# Mutating an antibody Fv against a stress-response A/B barrel protein

The target is a stress-response A/B barrel domain-containing protein: MTIRNVVMWKLATEDPAERAEQAARIKAGLESLPAAVPEILSFEVGIDALFPGDNHDVVLIGDFADAEALQRYIDAPAHKEVAGYIRTVVGGRSAVDFEL

The starting Fv, numbered sequentially along VH and along VL, is: VH: QVQLVQSGAEVKKPGASVKVSCKASGYTGYSDEMNWVRQATGQGLEWMGWMDLKDGDTGYAQKFQGRVTMTRNTSISTAYMELSSLRSEDTAVYYCAREVWHIISGTAKLREVWGQGTTVTVSS VL: QSVLTQPPSVSAAPGQKVTISCSGSSSNIGGNGVYWYQQLPGTAPKLLIYSTSSRPSGIPDRFSGSKSGTSATLGITGLQTGDEADYYCGTWDSKLGEAFVFGGGTKLTVL

The two are predicted to dock like this:
């Protein structure tokens, strides 16, 4: 059963320049993962364009072959490095993992 | 009204281990991060590491890699920090601190709660 | 040998303003939000500022934070004798593997 992982982050900063820099760094870090993590079947990263300060700031949509593949992605060293940075700048996280 | 209550003072010999507990009360958030910080007498604050209370993931300061282990028991709302191979330089007050984030009107707001501290004395 | 450098002490009279500096690098203050902590004698630290300039609920607006480049500043106006404490800056450092680092602390004396 293919699993779709959807994650949204709200950045902690209230400064627009910092928000843009951090969102871009998160996006670049996430987009580097498919080359390092073969479990990733598809990966899309978006930055909120319309309602900064109201909406969540970054979204990730990723597909995985099953729950075990998703877990191996979560545990991957490359993922942990990116997640480590995100943890330092985030003030909210929402996620859904669902079957396709 | 989140409160963090830590275990009592410990006296240890060099080479032993210590395990400090940190129990949360009044907690109802989705904030998932516990940090551990120590402070030797008359010295500054030193970060030891963090733990995600939801999934148990950890990150340790390089200085403590290999000697520190952070765990939790979610059924009793308690986090633990264990430091092994103790030396006299590990004599300090050990604090747990929890970050609690809320989104209020589209803004992320942080509330940070600290335990009362646990004194660990390492002496021969 | 703190990664973040603070003056060891500052002083000012009641009612005055004081600033406390925190100097770092591009891998910490330059790229990450800055935290400030107050530690009254014999107590656990208390968060005053996060994300460089944000205040938790209950922290009065006479406490303010800012940064420029790799240097951060805590400002305290309307000094009170109860503000006499140790103050620490802190931030994440990417060169240390996303480790949190504190400054060495600044003792504020209110005379």
């Amino acid at each position: 059963m293919t699993i779709r992982n959807v994650v949204m982050w709200k950045l902690a900063t209230e400064d627009p320049a910092e928000r843009a820099e951090q969102a871009a760094r998160i996006k670049a870090g996430l987009e580097s993962l498919p080359a390092a993590v073969p479990e990733i079947l598809s990966f899309e990263v978006g930055i909120d364009a319309l309602f900064p300060g109201d909406n969540h700031d970054v979204v990730l949509i990723g597909d995985f072959a099953d729950a075990e593949a998703l877990q191996r992605y979560i545990d991957a060293p490359a993922h942990k490095e990116v997640a480590g940075y995100i943890r330092t700048v985030v003030g909210g996280r929402s996620a859904v993992d669902f079957e396709l | 009204q989140v409160q963090l209550v830590q275990s009592g003072a410990e006296v240890k010999k060099p080479g032993a281990s210590v395990k400090v507990s940190c129990k949360a009360s009044g907690y109802t958030g989705y904030s998932d991060e516990m940090n551990w910080v120590r402070q030797a007498t008359g010295q500054g604050l030193e970060w030891m590491g963090w733990m995600d209370l939801k999934d148990g993931d950890t990150g340790y300061a390089q200085k403590f890699q290999g000697r520190v282990t952070m765990t939790r028991n979610t059924s009793i709302s308690t986090a633990y920090m264990e430091l092994s191979s103790l030396r006299s330089e590990d004599t300090a007050v050990y604090y747990c601190a929890r970050e609690v984030w809320h989104i209020i009107s589209g803004t992320a707001k942080l509330r940070e709660v600290w335990g009362q501290g646990t004194t660990v004395t390492v002496s021969s | 040998q703190s990664v973040l450098t603070q003056p060891p002490s500052v002083s000012a009279a009641p009612g005055q303003k004081v600033t406390i500096s925190c100097s770092g690098s591009s891998s910490n203050i330059g790229g990450n939000g800055v935290y400030w902590y107050q530690q009254l004698p014999g107590t656990a630290p208390k968060l005053l500022i996060y994300s460089t300039s944000s205040r938790p609920s209950g922290i009065p607006d006479r406490f303010s934070g800012s940064k420029s480049g790799t240097s951060a500043t805590l400002g305290i106006t309307g000094l009170q004798t109860g503000d006499e404490a140790d103050y620490y800056c802190g931030t994440w450092d990417s060169k240390l593997g996303e480790a949190f680092v504190f400054g060495g602390g600044t003792k504020l004396t209110v005379l």

Every structure and binding outcome here is computed rather than measured.

## Trial 1

What would you expect from VH T107→K in CDR-H3?

Expect stronger binding, probably. VH T107 rests against target E14, whereas the lysine only grazes target K10 and E14, and VL S54 loses its hydrogen bond to target E14. These contacts do not explain the gain, although a positive charge may suit the nearby glutamate. This variant becomes the working design.

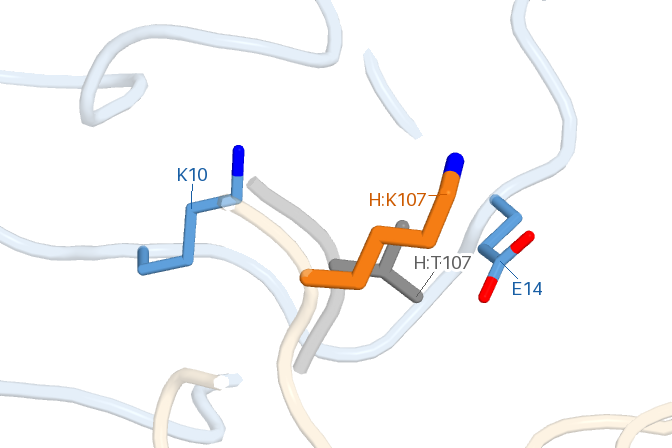
VH T107→K is shown near target K10 and E14, with the old side chain in gray, the new one in orange and target residues in blue. Only one of the repeated predictions is pictured each time, with dashes for its possible hydrogen bonds; a bond that most other predictions lack is treated as absent in the text.

## Trial 2

True or false: relative to the working design, VL S51→M in CDR-L2 favors binding.

False; predicted binding is about the same. The serine hydrogen-bonds to the backbone of target A12, while methionine lies against target A12 and T13. Elsewhere, VH D57 gains a salt bridge to target R87, VL W92 leaves that arginine, and VL E98 loses contact with target G84. The gains and losses may cancel, and the serine stays.

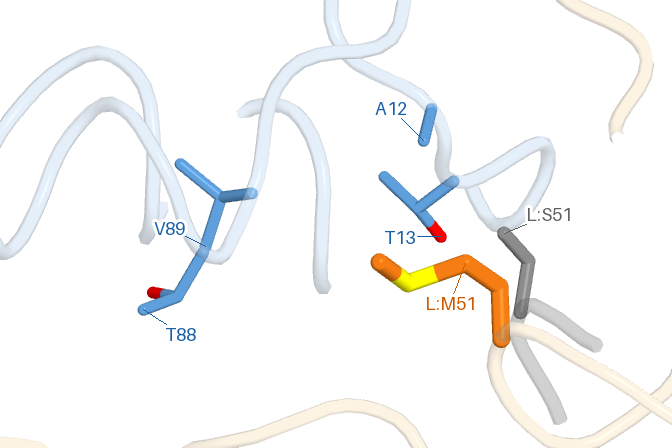
VL S51→M is shown with target A12, T13, T88 and V89.

## Trial 3

Is the variant with VH H102→F in CDR-H3 and VL E98→L in CDR-L3 an improvement over the working design?

No, it is predicted to be on par. VH H102 has no stable partner, and phenylalanine only brushes target G91. At VL 98, leucine keeps the contact with target G84 but trades target Y85 for T88 on the same helix. The added hydrophobic surface seems to find little to cover, and neither mutation is kept.

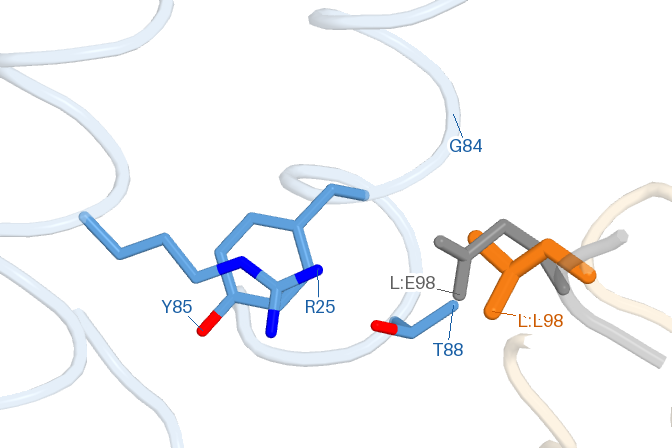
VL E98→L is shown with target R25, G84, Y85 and T88.

## Trial 4

Do VL W92→A and VL E98→Y, both in CDR-L3, impair binding?

No; modelled binding is left intact. Alanine keeps the tryptophan's contact with target T88 but no longer reaches target R87. Tyrosine covers target G84 and Y85 as the glutamate does, adding target T88 and a hydrogen bond to target R25. The salt bridge from framework residue VL K67 to target E18 disappears. One aromatic ring may make up for the other, but the pair cannot establish that. Both mutations are set aside.

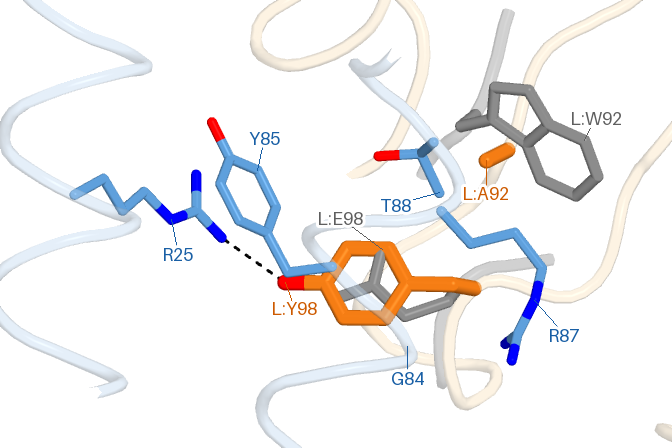
VL W92→A and VL E98→Y are shown with target R25, G84, Y85, R87 and T88.

## Trial 5

Does VH W101→F in CDR-H3 strengthen the binder's hold on the target?

No, predicted binding gets far weaker. The tryptophan lies against target A12 and G91, small residues that let a broad ring approach the backbone. With phenylalanine, the Fv cannot be placed reliably on the target, so there are no new contacts to read. An aromatic ring alone is apparently insufficient, and the indole's size or shape may matter. The tryptophan stays.

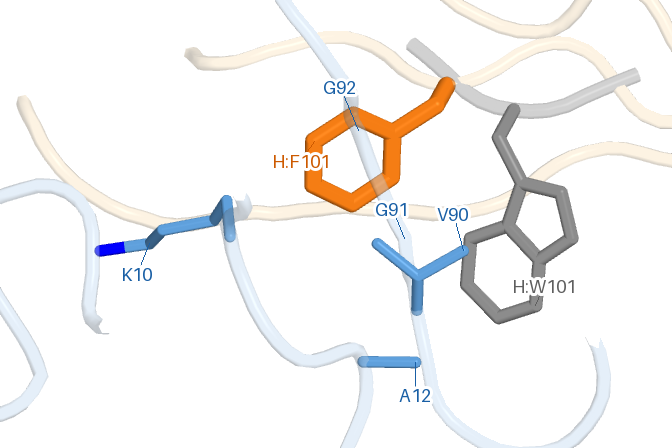
VH W101→F is shown with target K10, A12, V90, G91 and G92.

## Trial 6

Assuming a variant with VH W101→D and VL W92→Q were built, would it beat the working design?

Probably not; it is predicted to fall far short. Polar side chains replace the VH ring on target A12 and G91 and the VL ring on target R87 and T88, and no trustworthy complex emerges. Trial 5 suggests that losing VH W101 could be enough, though the two effects are not separated here. Neither mutation is kept.

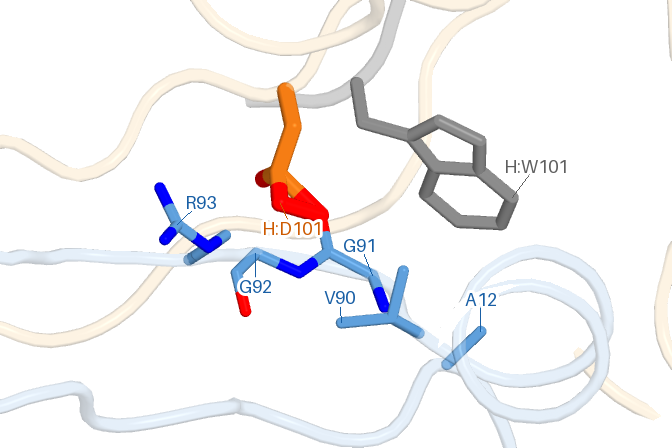
VH W101→D is shown with target A12, V90, G91, G92 and R93.

## Trial 7

What would you expect if VH G106→R were made in CDR-H3?

Expect roughly unchanged binding. The hydrogen bond to target K10 comes from the backbone of VH 106 and survives the added side chain. Arginine also meets target D54, and VL E98 gains a salt bridge to target R25. Contacts between charged residues may do little more than repay the cost of displacing water. The glycine stays.

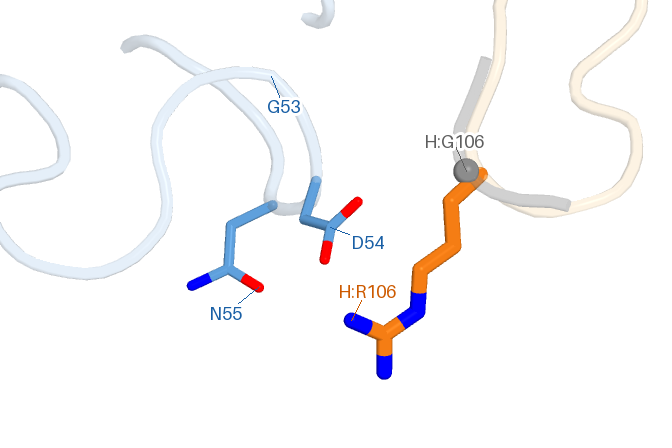
VH G106→R is shown with target G53, D54 and N55.

## Trial 8

True or false: VH W50→Y in CDR-H2 favors binding.

False; computed binding is essentially unaffected. Both side chains sit against target R87. Aromatic faces pair well with arginine's flat, positively charged end, so either ring plausibly does the job. The working design keeps its tryptophan.

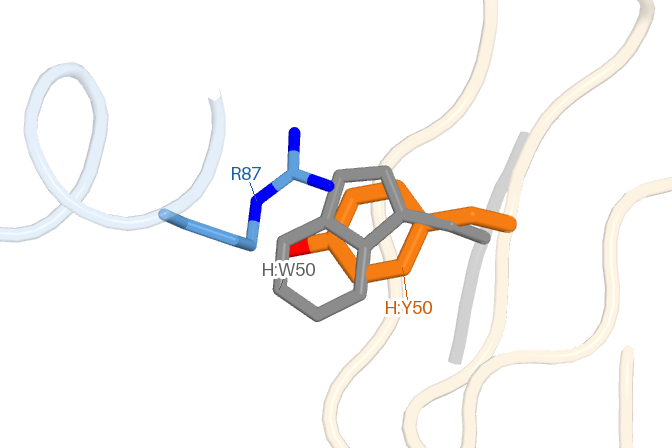
VH W50→Y is shown with target R87.

## Trial 9

Is the VL W92→D variant an improvement over the working design?

No, it is a predicted step backward. Aspartate retains the contact with target T88 but loses target R87, despite their opposite charges, while the backbone of VL E98 gains a hydrogen bond to that arginine. VL 92 also leaves target R87 in trials 2 and 4 without a net penalty, so the cost here may come from partly burying a carboxylate. The mutation is dropped.

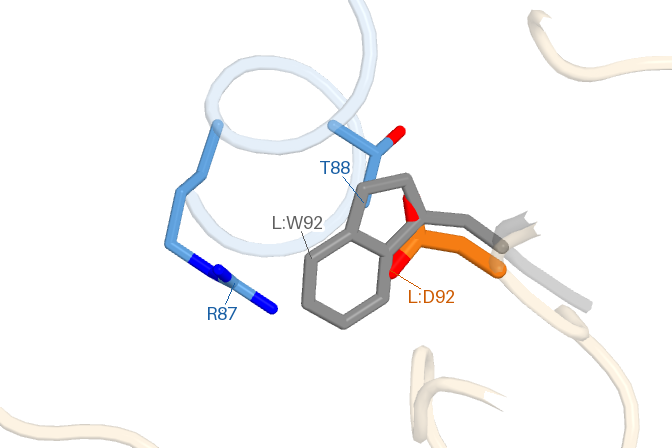
VL W92→D is shown with target R87 and T88.

## Trial 10

Do VH I103→T and VH A108→Q, both in CDR-H3, impair binding?

Yes, predicted binding is severely impaired. In the working design, the isoleucine contacts target K10 and G92 and the alanine fits against target G91, all in strands. The variant has no dependable bound arrangement. Threonine may supply too little nonpolar surface, or glutamine may crowd a tight space, but neither can be singled out. Both are discarded.

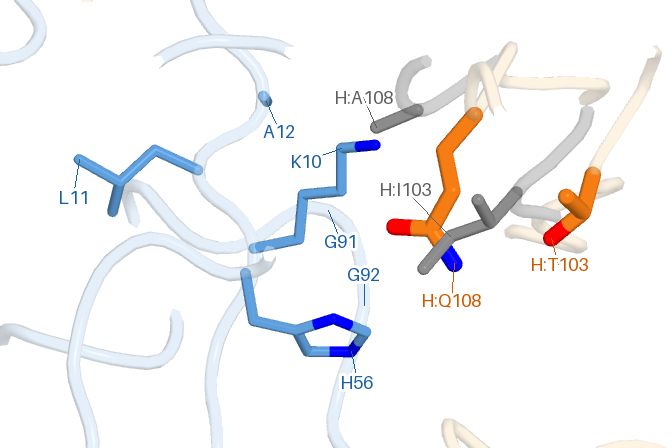
VH I103→T and VH A108→Q are shown with target K10, L11, A12, H56, G91 and G92.

## Trial 11

Does VH K107→H strengthen the binder's hold?

No, modelled binding gets much weaker, and the Fv's position becomes uncertain. The lysine's glancing contacts with target K10 and E14 do not explain so large a drop. Lost charge is unlikely to be the whole reason, since the starting design forms a modelled interface with neutral threonine here. Histidine's rigid ring may fit the loop poorly. The lysine stays.

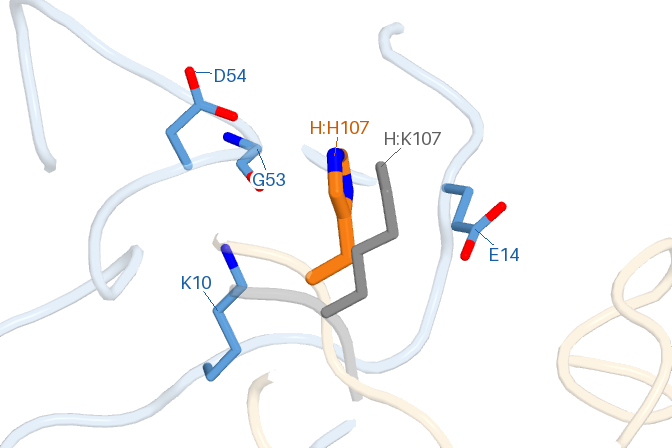
VH K107→H is shown with target K10, E14, G53 and D54.

## Trial 12

Assuming a variant with VH S31→I in CDR-H1 were built, would it beat the working design?

Most likely, yes, according to the prediction. Serine makes no lasting contact, whereas isoleucine lies across target V90, G91 and G92. A valine and two glycines offer a largely nonpolar patch, which a branched hydrophobic side chain probably covers well. The mutation joins the working design.

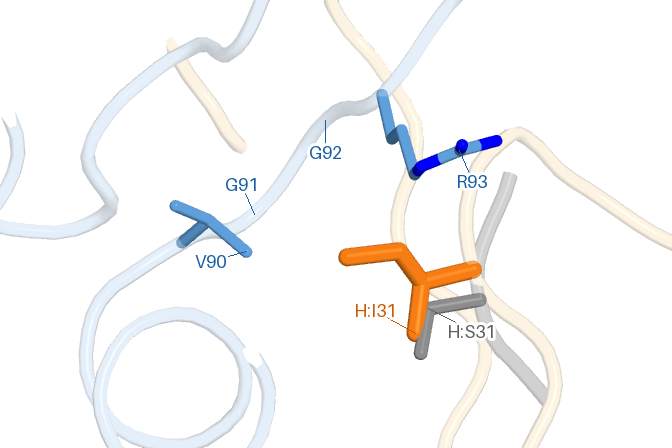
VH S31→I is shown with target V90, G91, G92 and R93.

## Trial 13

What would you expect from VH Y30→E in CDR-H1 together with VL S94→Q in CDR-L3?

Expect stronger binding, probably. Glutamate preserves the tyrosine's contact with target G92 and adds a hydrogen bond to the backbone of target R93. Where VL S94 only skims target R25, glutamine reaches target Y85 and hydrogen-bonds to target T88. Either mutation could supply the gain, and both are carried forward.

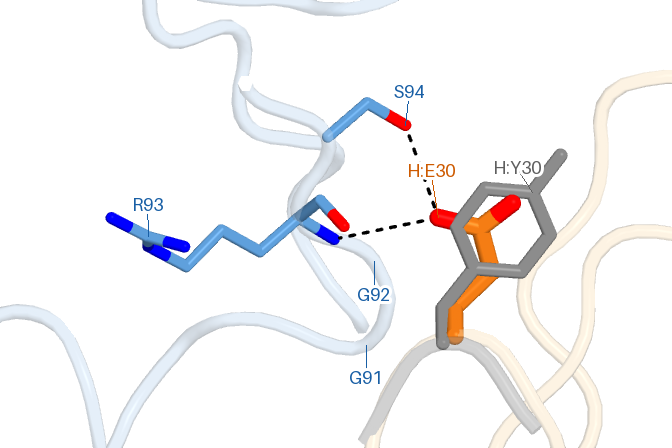
VH Y30→E is shown with target G91, G92, R93 and S94.

## Trial 14

True or false: combining VH D57→A in CDR-H2 with VL G30→L in CDR-L1 favors binding.

False; predicted binding hardly moves. At this stage, VH 57 has no consistent target contact as either aspartate or alanine. VL G30 has none either, and leucine merely brushes target E18. Both positions appear peripheral, and neither mutation is kept.

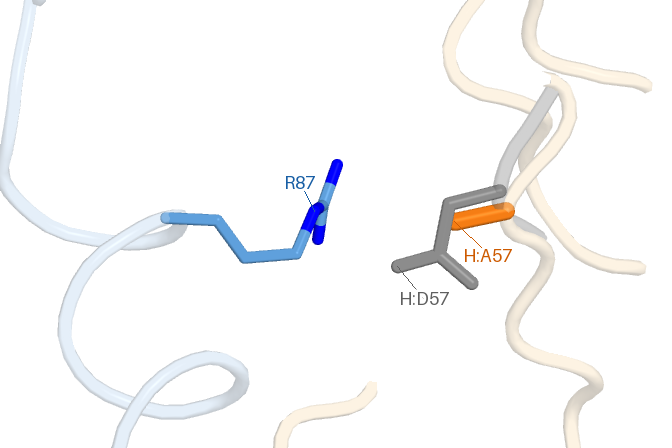
VH D57→A is shown with target R87.

## Trial 15

Is VL T52→N in CDR-L2 an improvement over the working design?

No, it is computed to be on par. Threonine has no regular partner here, while asparagine hydrogen-bonds to target E18. That bond may simply replace one with water, leaving little net benefit. The threonine stays.

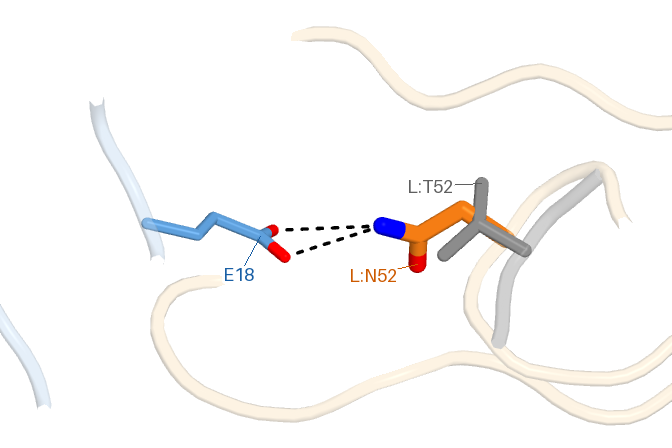
VL T52→N is shown with target E18.

## Trial 16

Do VH W50→Q and VH W101→Q together impair binding?

Yes, predicted binding suffers greatly. The mutations remove the ring against target R87 and the ring over target A12 and G91, and the resulting complex is too uncertain to interpret. This fits the earlier sensitivity of VH 101 but leaves open whether VH 50 tolerates glutamine. Both tryptophans stay.

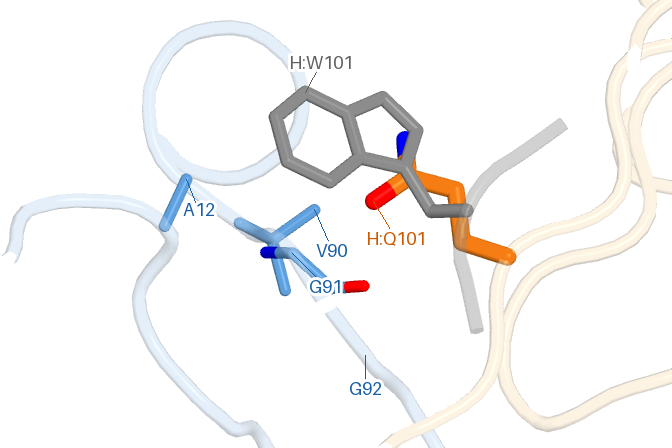
VH W101→Q is shown with target A12, V90, G91 and G92.

## Trial 17

Does pairing VH W101→L with VL E98→H strengthen the binder's hold?

No, computed binding gets far weaker. Beforehand, the tryptophan covers target A12 and G91, and the glutamate lies along target G84, Y85 and T88. Afterward, no convincing binding mode appears. VL 98 changes without a net loss in trials 3 and 4, so the likelier cause is that leucine, although hydrophobic, cannot stand in for a flat indole. Neither mutation is kept.

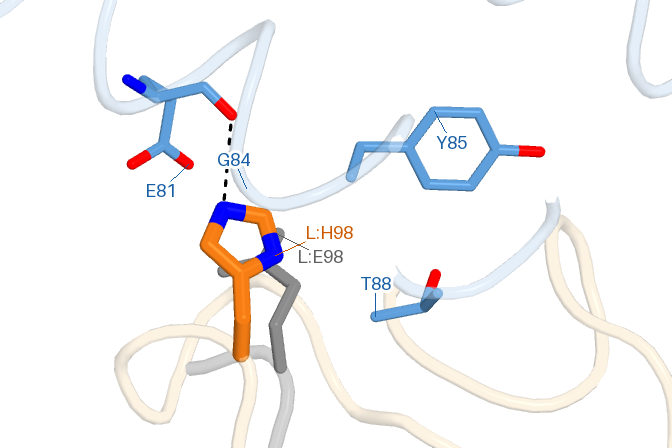
VL E98→H is shown with target E81, G84, Y85 and T88.

## Trial 18

Assuming a variant with VL G33→N in CDR-L1 and VL Q94→S were built, would it beat the working design?

Most likely, yes; predicted binding improves. Asparagine hydrogen-bonds to target Q22, where glycine has no stable contact. The restored serine gives up target Y85 and T88 for a hydrogen bond to target R25.

Other hydrogen bonds form from the VL G31 backbone to target Y85 (replacing its bond to target Q22), from VL N32 to target T88, and from VL T52 to target E18. Meanwhile, VH I31 loses target G92 and VL E98 loses target T88. The rearranged polar network may explain the gain, though neither mutation is tested alone. Both are kept.

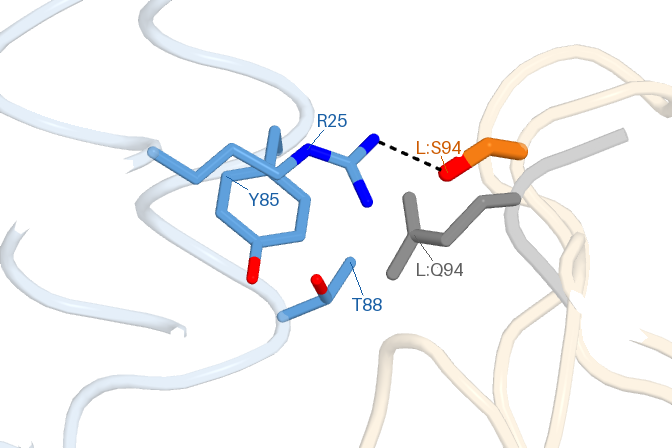
VL Q94→S is shown with target R25, Y85 and T88.

## The final design

The best design overall is the variant from trial 18: VH: QVQLVQSGAEVKKPGASVKVSCKASGYTGEIDEMNWVRQATGQGLEWMGWMDLKDGDTGYAQKFQGRVTMTRNTSISTAYMELSSLRSEDTAVYYCAREVWHIISGKAKLREVWGQGTTVTVSS VL: QSVLTQPPSVSAAPGQKVTISCSGSSSNIGGNNVYWYQQLPGTAPKLLIYSTSSRPSGIPDRFSGSKSGTSATLGITGLQTGDEADYYCGTWDSKLGEAFVFGGGTKLTVL

It carries VH Y30→E, VH S31→I, VH T107→K and VL G33→N, with VL 94 back at its starting serine. It is predicted to bind far better than the start, and its interface is modelled with confidence.

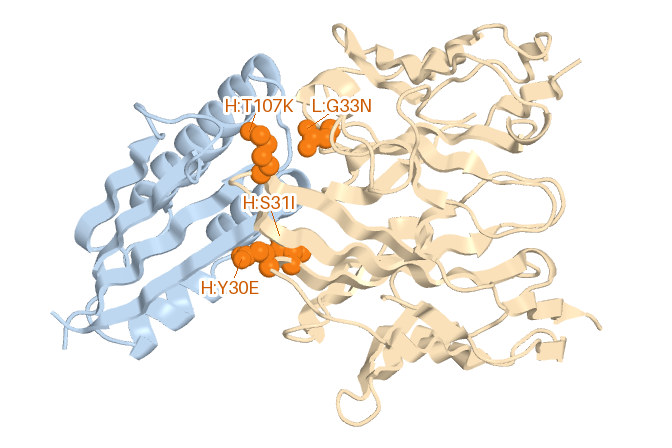
The final complex shows the target in pale blue and the binder in pale orange, with side chains that differ from the start as orange spheres.

## What this target wants from a binder

The predictions favor close nonpolar cover over target K10, A12, V90 and G91. That means tryptophan at VH 101, isoleucine at VH 31, and retaining VH I103 and A108, which are tested only as a pair. Target R87 takes a salt bridge from VH E33 and an aromatic ring, either tryptophan or tyrosine, at VH 50. Lysine is preferred at VH 107, where in the final complex it contacts target E14 and hydrogen-bonds to the backbone of target G53.

Along the target's helices, the predictions favor small hydrogen-bonding side chains, including VL N33 for target Q22 and VL S94 for target R25. Their support, like that for VH E30, comes from paired mutations.

The predictions argue against replacing VH W101, even with phenylalanine, and against histidine at VH 107 or aspartate at VL 92. They also give little reward for extra contacts from VH R106 or VL N52, so a new contact alone is weak evidence of a better design.